The target is a thymidylate kinase-like domain-containing protein from the Patescibacteria group.

Target sequence: MVKLSNKVIVLEGLPASGKTILADYLRDNYGFLKINESLGKLGFNNTTNQKIIFQETLKKYDRAKKCKEFAIIDRGYPSMLAWDYCAEELGYAKDLNEKTIWVRQALNQNKLFEPYLYIYLLIKPQQSLKRRPRKETKIDVWSGKIGMQYCFSYYEDFFQNFSDKNFLSVKSDIPVKKIAKIIMNKIGIDFN

Starting nanobody, numbered sequentially along the chain: QVQLQESGGGLVQPGGSLRLSCAASGDTSSINGVGWYRQAPGHQRELVAVKIGFLLAAYTESVKGRFTISRDNARKMVYLQMNSLKPEDTAVYYCNAGKAVGFFLIVEGDEYWGQGTQVTVSS

Predicted starting complex, target first:
Amino acid sequence: MVKLSNKVIVLEGLPASGKTILADYLRDNYGFLKINESLGKLGFNNTTNQKIIFQETLKKYDRAKKCKEFAIIDRGYPSMLAWDYCAEELGYAKDLNEKTIWVRQALNQNKLFEPYLYIYLLIKPQQSLKRRPRKETKIDVWSGKIGMQYCFSYYEDFFQNFSDKNFLSVKSDIPVKKIAKIIMNKIGIDFN
Amino acid sequence: QVQLQESGGGLVQPGGSLRLSCAASGDTSSINGVGWYRQAPGHQRELVAVKIGFLLAAYTESVKGRFTISRDNARKMVYLQMNSLKPEDTAVYYCNAGKAVGFFLIVEGDEYWGQGTQVTVSS
């Protein structure tokens, strides 16, 4: 028994996959409320930031939930878990267990929710690093090839069992205008 | 839809081990999240372990390091290996699963539940 409970779209994918460009396009051309990415701005190596990360995540979902029109979250809770998965696999942090339990409980309490649709903008780790080159650091687990491979593995694993009703995987090299048309067509079918 | 059936509970001495099994039937191809909950007499049902996809597993603090959740899609099974059992682990254990979805598991907690299997840790 599946219900259309919200008009929220969550964009997920590696850095430089085109999430922000797509979100901007949907905002500018279809009036969607854009809710910006926040996870990369909080810094990796500050273990006291866990409460802040949870609060920022809740704020994004609460703002999206209250929107009367379609809202776009640029990176939802899957990105938070992707970051911690990478950090733990690289040996930099051990917060993944607590955050995963928190996410599950927050979903159970309806403080977080699953969106109407996930858009996974697919890009390979090498292409992501090529599009946005930067110095590899321990602070940014996605700055290096190994961390990016862990992030990619996380997303492939996370989405592998999603049904087409709630999930679209789109190559990041497809023009954003075409991606938006695909999204709007699906919305037209599902909401009419 | 999905039906879940737990097995493997029983009476065990403190320090012992049990392996709980959860057999899933029906359309399991869209199941993304699986988990185990438990309910002791006089207590609310609590989360024990959760697995999202195949890479991510998490445990409530009281069982971390002692319990391991796993899944076998080919056999449509979810497992909970319980080692170093303590009297406070005594409870009815429930398997749950979310279809594609994590999504509307949501509405009532979890959409698919087993009937439960009793685990008793006592001398």

All structures and binding outcomes here come from computation, not from measurement.

The first mutant combines I52->E and L55->W in CDR2 with L105->F in CDR3. On the target, I52 packs against F158, L105 grazes R104, and L55 lies against Y85, S153 and D157, with a backbone hydrogen bond to D157. Predicted binding drops sharply, and no reliable pose emerges. A charge beside an aromatic ring or extra bulk at 55 could be responsible, but the edits cannot be separated.

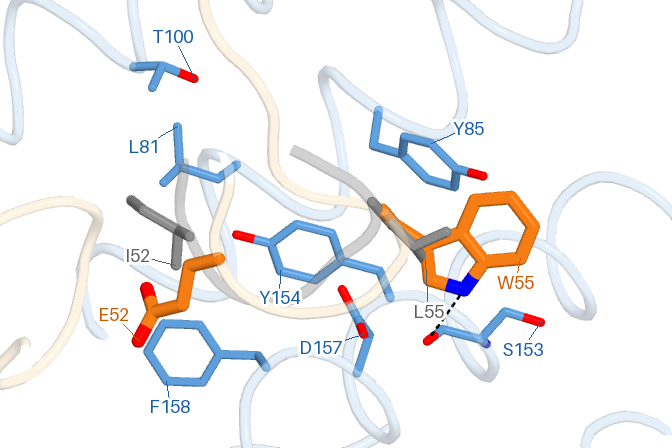
Binder edits L55->W and I52->E near target Y85, D157 and F158, with old side chains gray, new ones orange and target residues blue. These views use one predicted model apiece and draw its polar contacts as dashes; the text follows the consensus of the predictions, so the two can differ.

Next, L105->T alone replaces the leucine that grazes target R104. When it is introduced into the running best, still the starting design, predicted binding is essentially unchanged. T105 hydrogen-bonds to target E114, and binder F103 gains contacts with Y77, L81 and T100. More contacts need not mean a better design, and the edit is not kept.

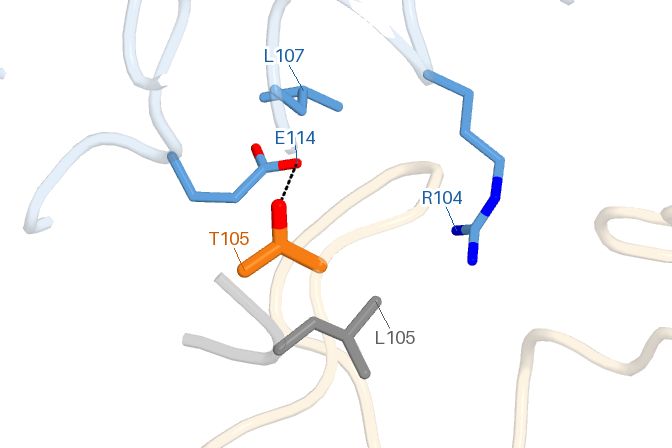
L105->T with target R104, L107 and E114.

L55->I, Y59->F and F104->W come together. L55 rests on target Y85, S153 and D157, Y59 makes a backbone hydrogen bond to target N97, and F104 has no steady partner. Computed binding is worse than that of the running best. The pose is uncertain, so we cannot tell which of these conservative-looking edits matters.

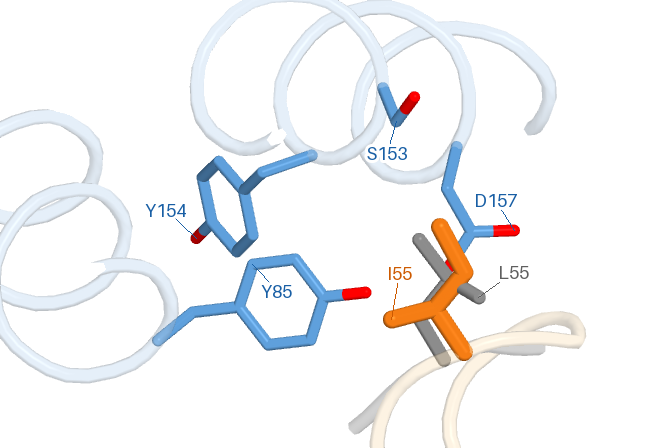
L55->I with target Y85, S153, Y154 and D157.

A58->W enlarges a CDR2 alanine that packs against target N97, T100 and I101. The computed outcome is strongly negative for binding, with no dependable pose. The alanine probably sits too close to this helix to leave room for an indole ring.

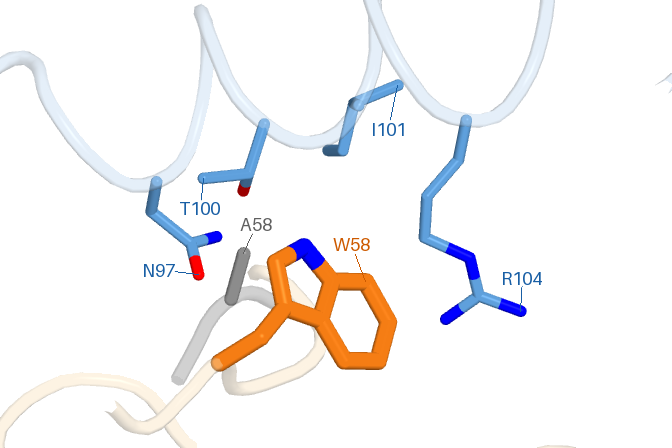
A58->W with target N97, T100, I101 and R104.

A58->I changes the same helix-facing alanine, alongside G102->T at a CDR3 glycine that brushes target E114. This mutant shows reduced predicted binding and cannot be placed with confidence. Crowding at 58 would fit again, although the threonine may contribute.

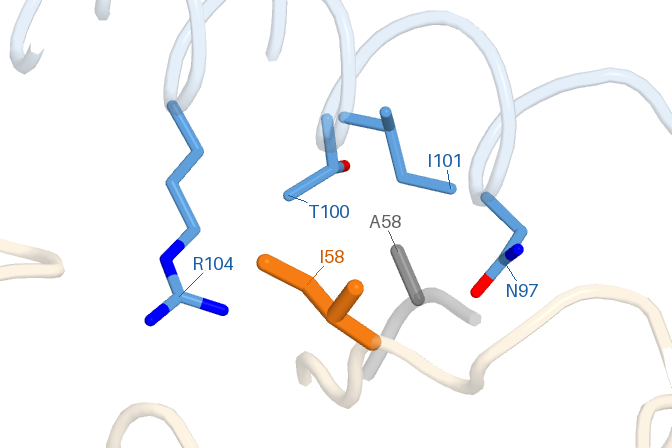
A58->I with target N97, T100, I101 and R104.

F54->S, L56->I and A58->D all fall in CDR2. F54 touches target Q160 and bonds through its backbone to D157, L56 nestles among target L81, L96, T100 and Y154, and A58 faces the N97 helix. The combination is predicted to be highly unfavorable, and no pose is trustworthy. Burying an aspartate or reshaping the leucine could each be costly.

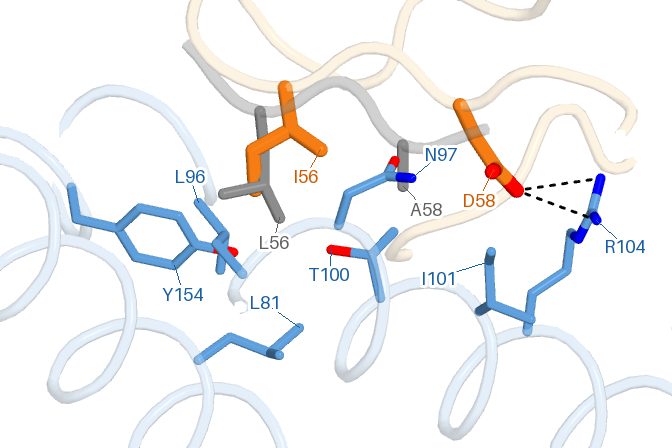
L56->I and A58->D with target L81, T100, I101 and Y154.

F103->Q makes a CDR3 residue polar where it has packed against target V2 and N166. Predicted binding goes down. Q103 hydrogen-bonds to the backbone of target D157, but the binder shifts, and its I31, I52 and L56 lose contact with N161, F158 and L81, respectively. The new bond apparently does not replace what a nonpolar side chain offers.

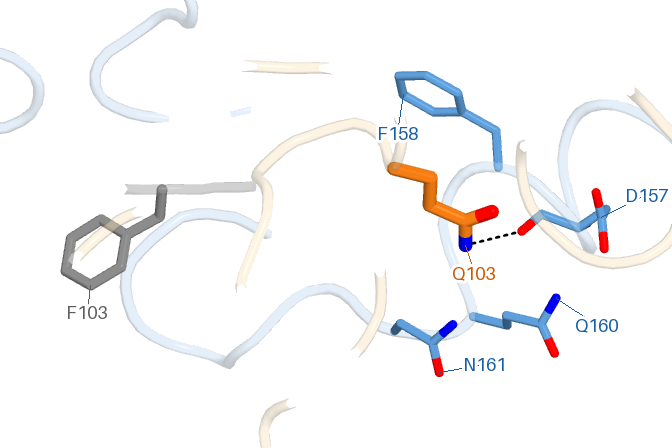
F103->Q with target D157, F158 and N161, the old binder laid onto the new pose.

Y59->L removes the aromatic ring from the residue whose backbone bonds to target N97. With this edit in the running best, modelled binding is greatly weakened and the pose becomes unreliable. Leucine has the same backbone, so that contact does not explain the loss. The tyrosine may help hold this stretch in shape.

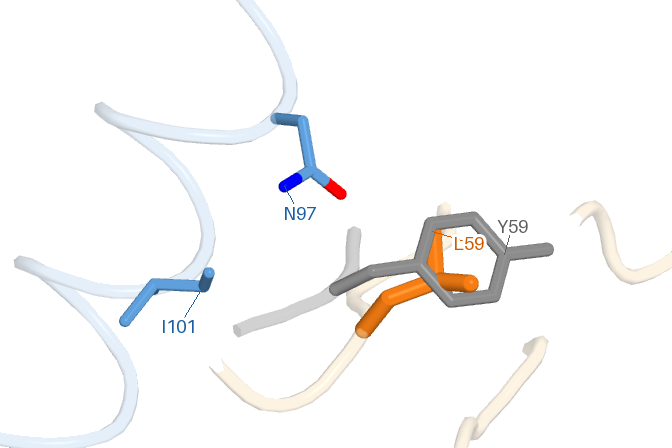
Y59->L with target N97 and I101.

The next mutant carries L56->Y, A58->R and F104->Y. L56 occupies the largely nonpolar patch around target L81 and Y154, A58 meets T100 and I101, and F104 lacks a consistent contact. Computed binding is far worse than that of the running best, with no credible pose. Larger residues at 56 and 58 plausibly overfill the interface, though neither is isolated here.

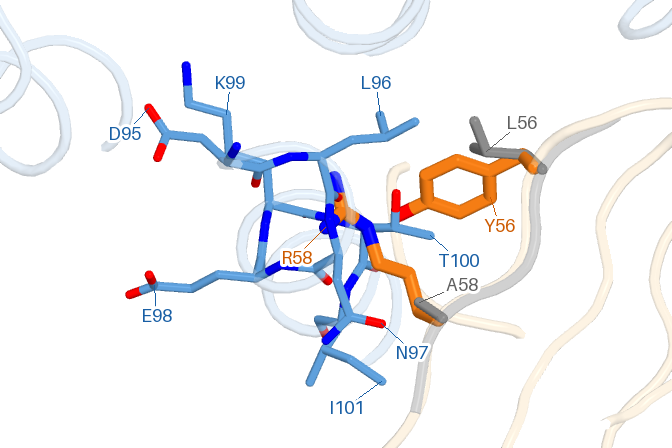
L56->Y and A58->R with target L96, N97, T100 and I101, the mutant laid onto the earlier pose.

N32->Q lengthens a CDR1 residue that lightly touches target D157, F158, N161 and F162. The computed outcome is flat. Q32 bonds to the backbone of N161 and, as the pose shifts, binder L56 and F104 gain packing while the contacts of I31 with N161, I52 with F158 and L56 with L81 disappear. Gains and losses seem to cancel, and the starting design remains the running best.

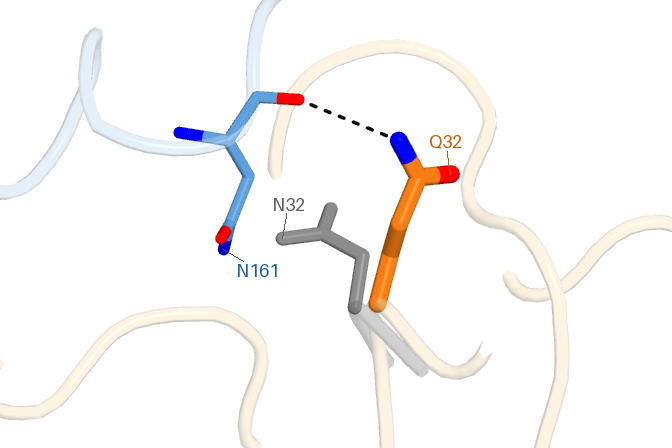
N32->Q with target N161, the old binder laid onto the new pose.

G53->S and V101->K alter two marginal contacts, G53 with target D157 and V101 with target E114. This mutant shows improved predicted binding and becomes the running best. S53 hydrogen-bonds to D157, whereas K101 still only brushes E114. The pose shifts, bringing binder F104 onto target T100 and V103 and giving up the same I31, I52 and L56 contacts. A hydroxyl suits the aspartate, but the lysine's charge may also help near the glutamate, so neither edit gets sole credit.

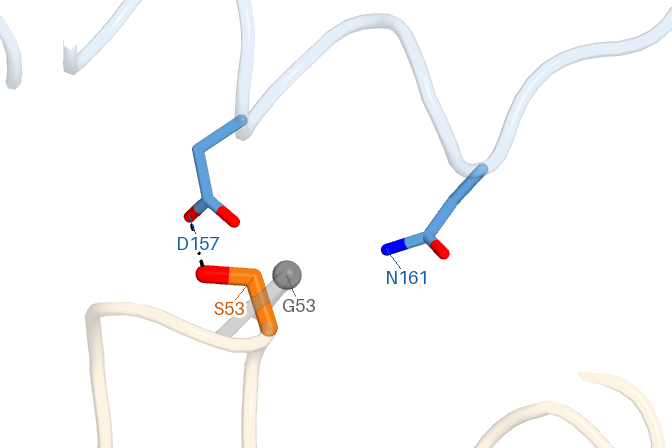
G53->S with target D157 and N161.

N32->E, L55->D and F103->D add acidic side chains. In the new running best, N32 grazes target N161, L55 keeps its place on Y85, S153 and D157, and F103 packs against F158 with a backbone bond to E114. The prediction is strongly unfavorable and yields no reliable pose. Repulsion from target D157 and E114 and the loss of nonpolar packing are both plausible causes.

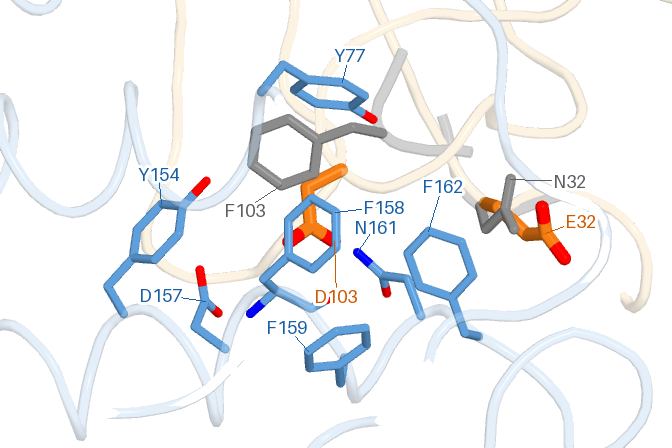
F103->D and N32->E with target D157, F158 and N161, the mutant laid onto the earlier pose.

F103->M puts a flexible nonpolar chain in place of the ring beside target F158. Predicted binding stays level, and the edit is not kept. M103 packs against target Y77, L81, V103 and F158, while binder F104 loses V103. Given the glutamine result, hydrophobic character seems to matter more here than aromaticity.

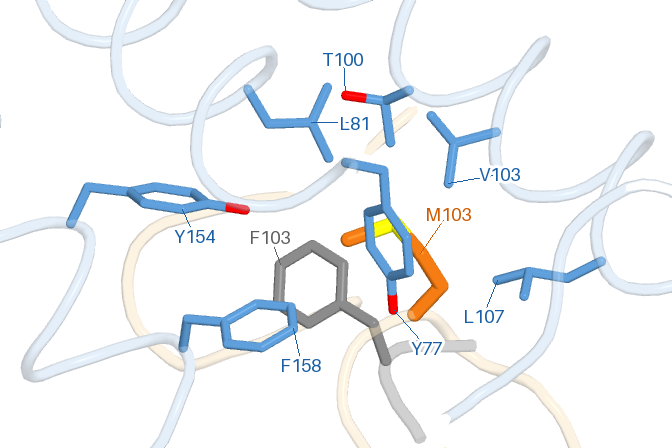
F103->M with target Y77, L81, V103 and F158.

L55->S, on its own, shrinks the leucine lying against target Y85, S153 and D157. Modelled binding is severely weakened, and no convincing pose remains. Serine could still make the backbone bond to D157, so the leucine's side-chain packing is probably what is missed.

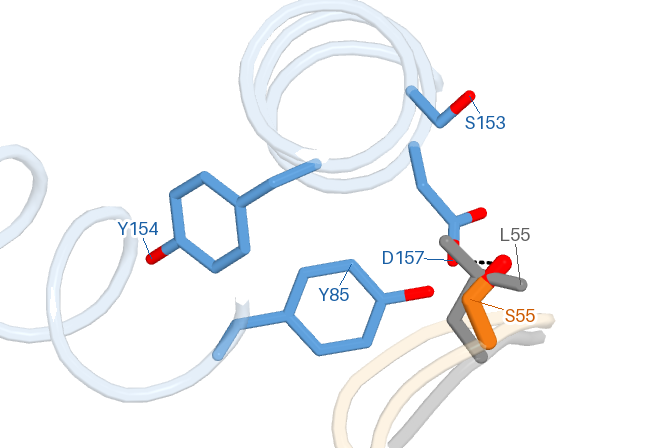
L55->S with target Y85, S153, Y154 and D157.

G102->S adds a hydroxyl where the glycine skims target E114 and F162. Computed binding is better, and this mutant becomes the running best. S102 packs against E114 and hydrogen-bonds to it. Nearby, binder F104 trades target R104 for F158, I106 makes a backbone bond to R104, and V107 reaches N108. A small donor facing the carboxylate probably helps settle CDR3 on the target.

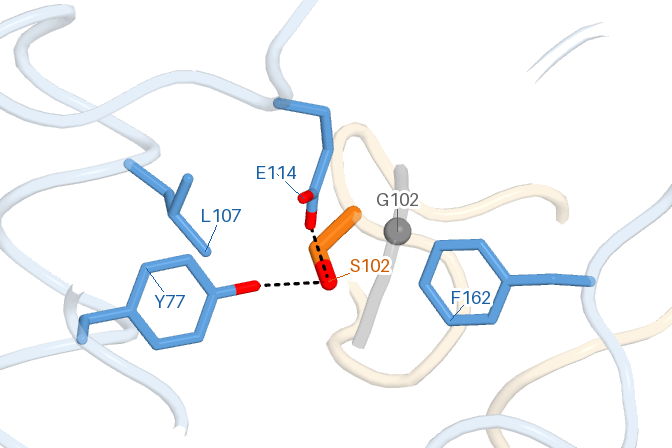
G102->S with target Y77, L107, E114 and F162.

L55->I, S102->T and F103->V each introduce a beta-branched residue. L55 holds its usual contacts, S102 bonds to target E114, and F103 now lies against target F162 and N166. The computed outcome is negative for binding. I55 keeps the leucine's partners and V103 reaches target Y77 and F158, but T102 touches E114 without a hydrogen bond, and binder I106 loses its bond to R104. Those lost bonds may explain the decline, though no edit is isolated.

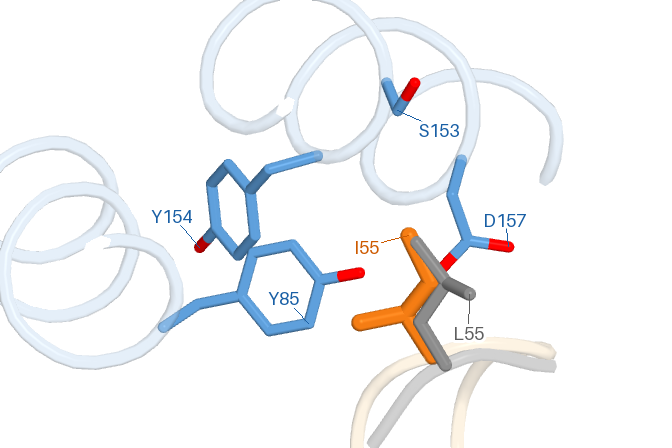
L55->I with target Y85, S153, Y154 and D157.

F54->R, F103->L and F104->L replace three aromatic rings. On the target, F54 makes a backbone bond to D157, F103 contacts F162 and N166, and F104 packs against Y77 and F158. The mutant shows improved predicted binding and becomes the running best. In a shifted pose, L103 takes over Y77 and F158 and also touches V103, while L104 packs against T100 and R104 and makes a backbone bond to R104. R54 only grazes Y85 and D157. Binder L55, L56 and L105 gain Y154, F158 and N108, respectively, while some earlier CDR2 packing is lost. The leucines may fit the helical surface better, but the credit belongs to the set.

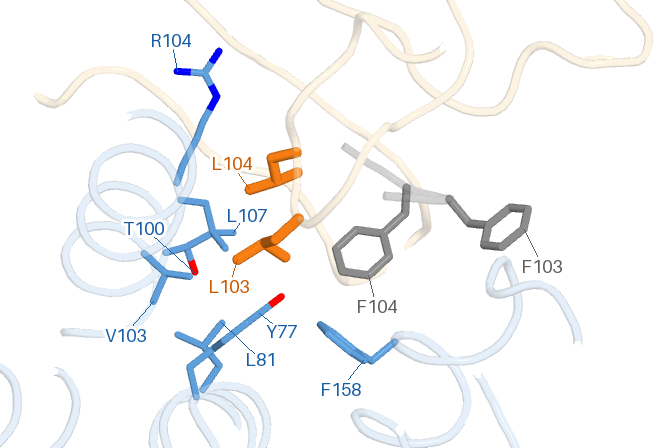
F103->L and F104->L with target Y77, T100, V103, R104 and F158, the old binder laid onto the new pose.

This is the best design overall, carrying G53->S, F54->R, V101->K, G102->S, F103->L and F104->L. It has a confidently modelled interface and is predicted to bind far better than the starting nanobody.

Final sequence: QVQLQESGGGLVQPGGSLRLSCAASGDTSSINGVGWYRQAPGHQRELVAVKISRLLAAYTESVKGRFTISRDNARKMVYLQMNSLKPEDTAVYYCNAGKAKSLLLIVEGDEYWGQGTQVTVSS

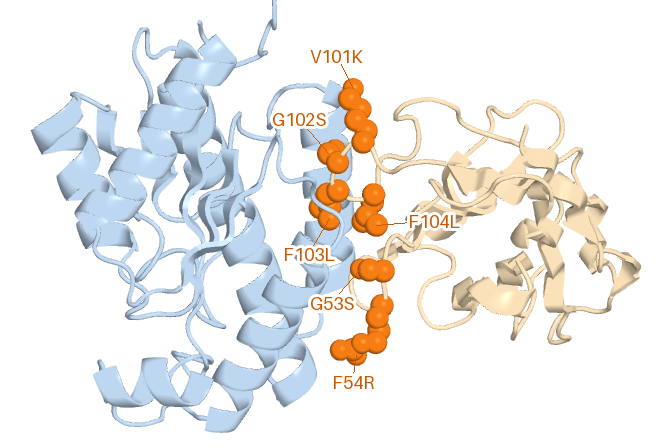
The whole final complex, with the target pale blue, the binder pale orange and side chains that differ from the start as orange spheres.

The predictions favor a binder that grips this mostly helical surface with CDR2 and CDR3. In CDR2, they favor leucines at 55 and 56 against target Y85, Y154 and F158, with backbone bonds to D157 and a serine at 53 bonding to the same aspartate. Alanine at 58 suits the close approach to target T100 and I101, and tyrosine at 59 is worth keeping beside N97. Framework Y37, L47 and K64 add contacts with target R104 and N97.

In CDR3, the predictions favor serine at 102 beside target E114, a nonpolar residue at 103 against Y77, V103 and F158, and leucines at 104 and 105 along the R104 helix. They disfavor bulk at 58, serine at 55, leucine at 59 and glutamine at 103. On the weaker evidence of combined edits, they also argue against acidic residues at the packing positions and threonine at 102.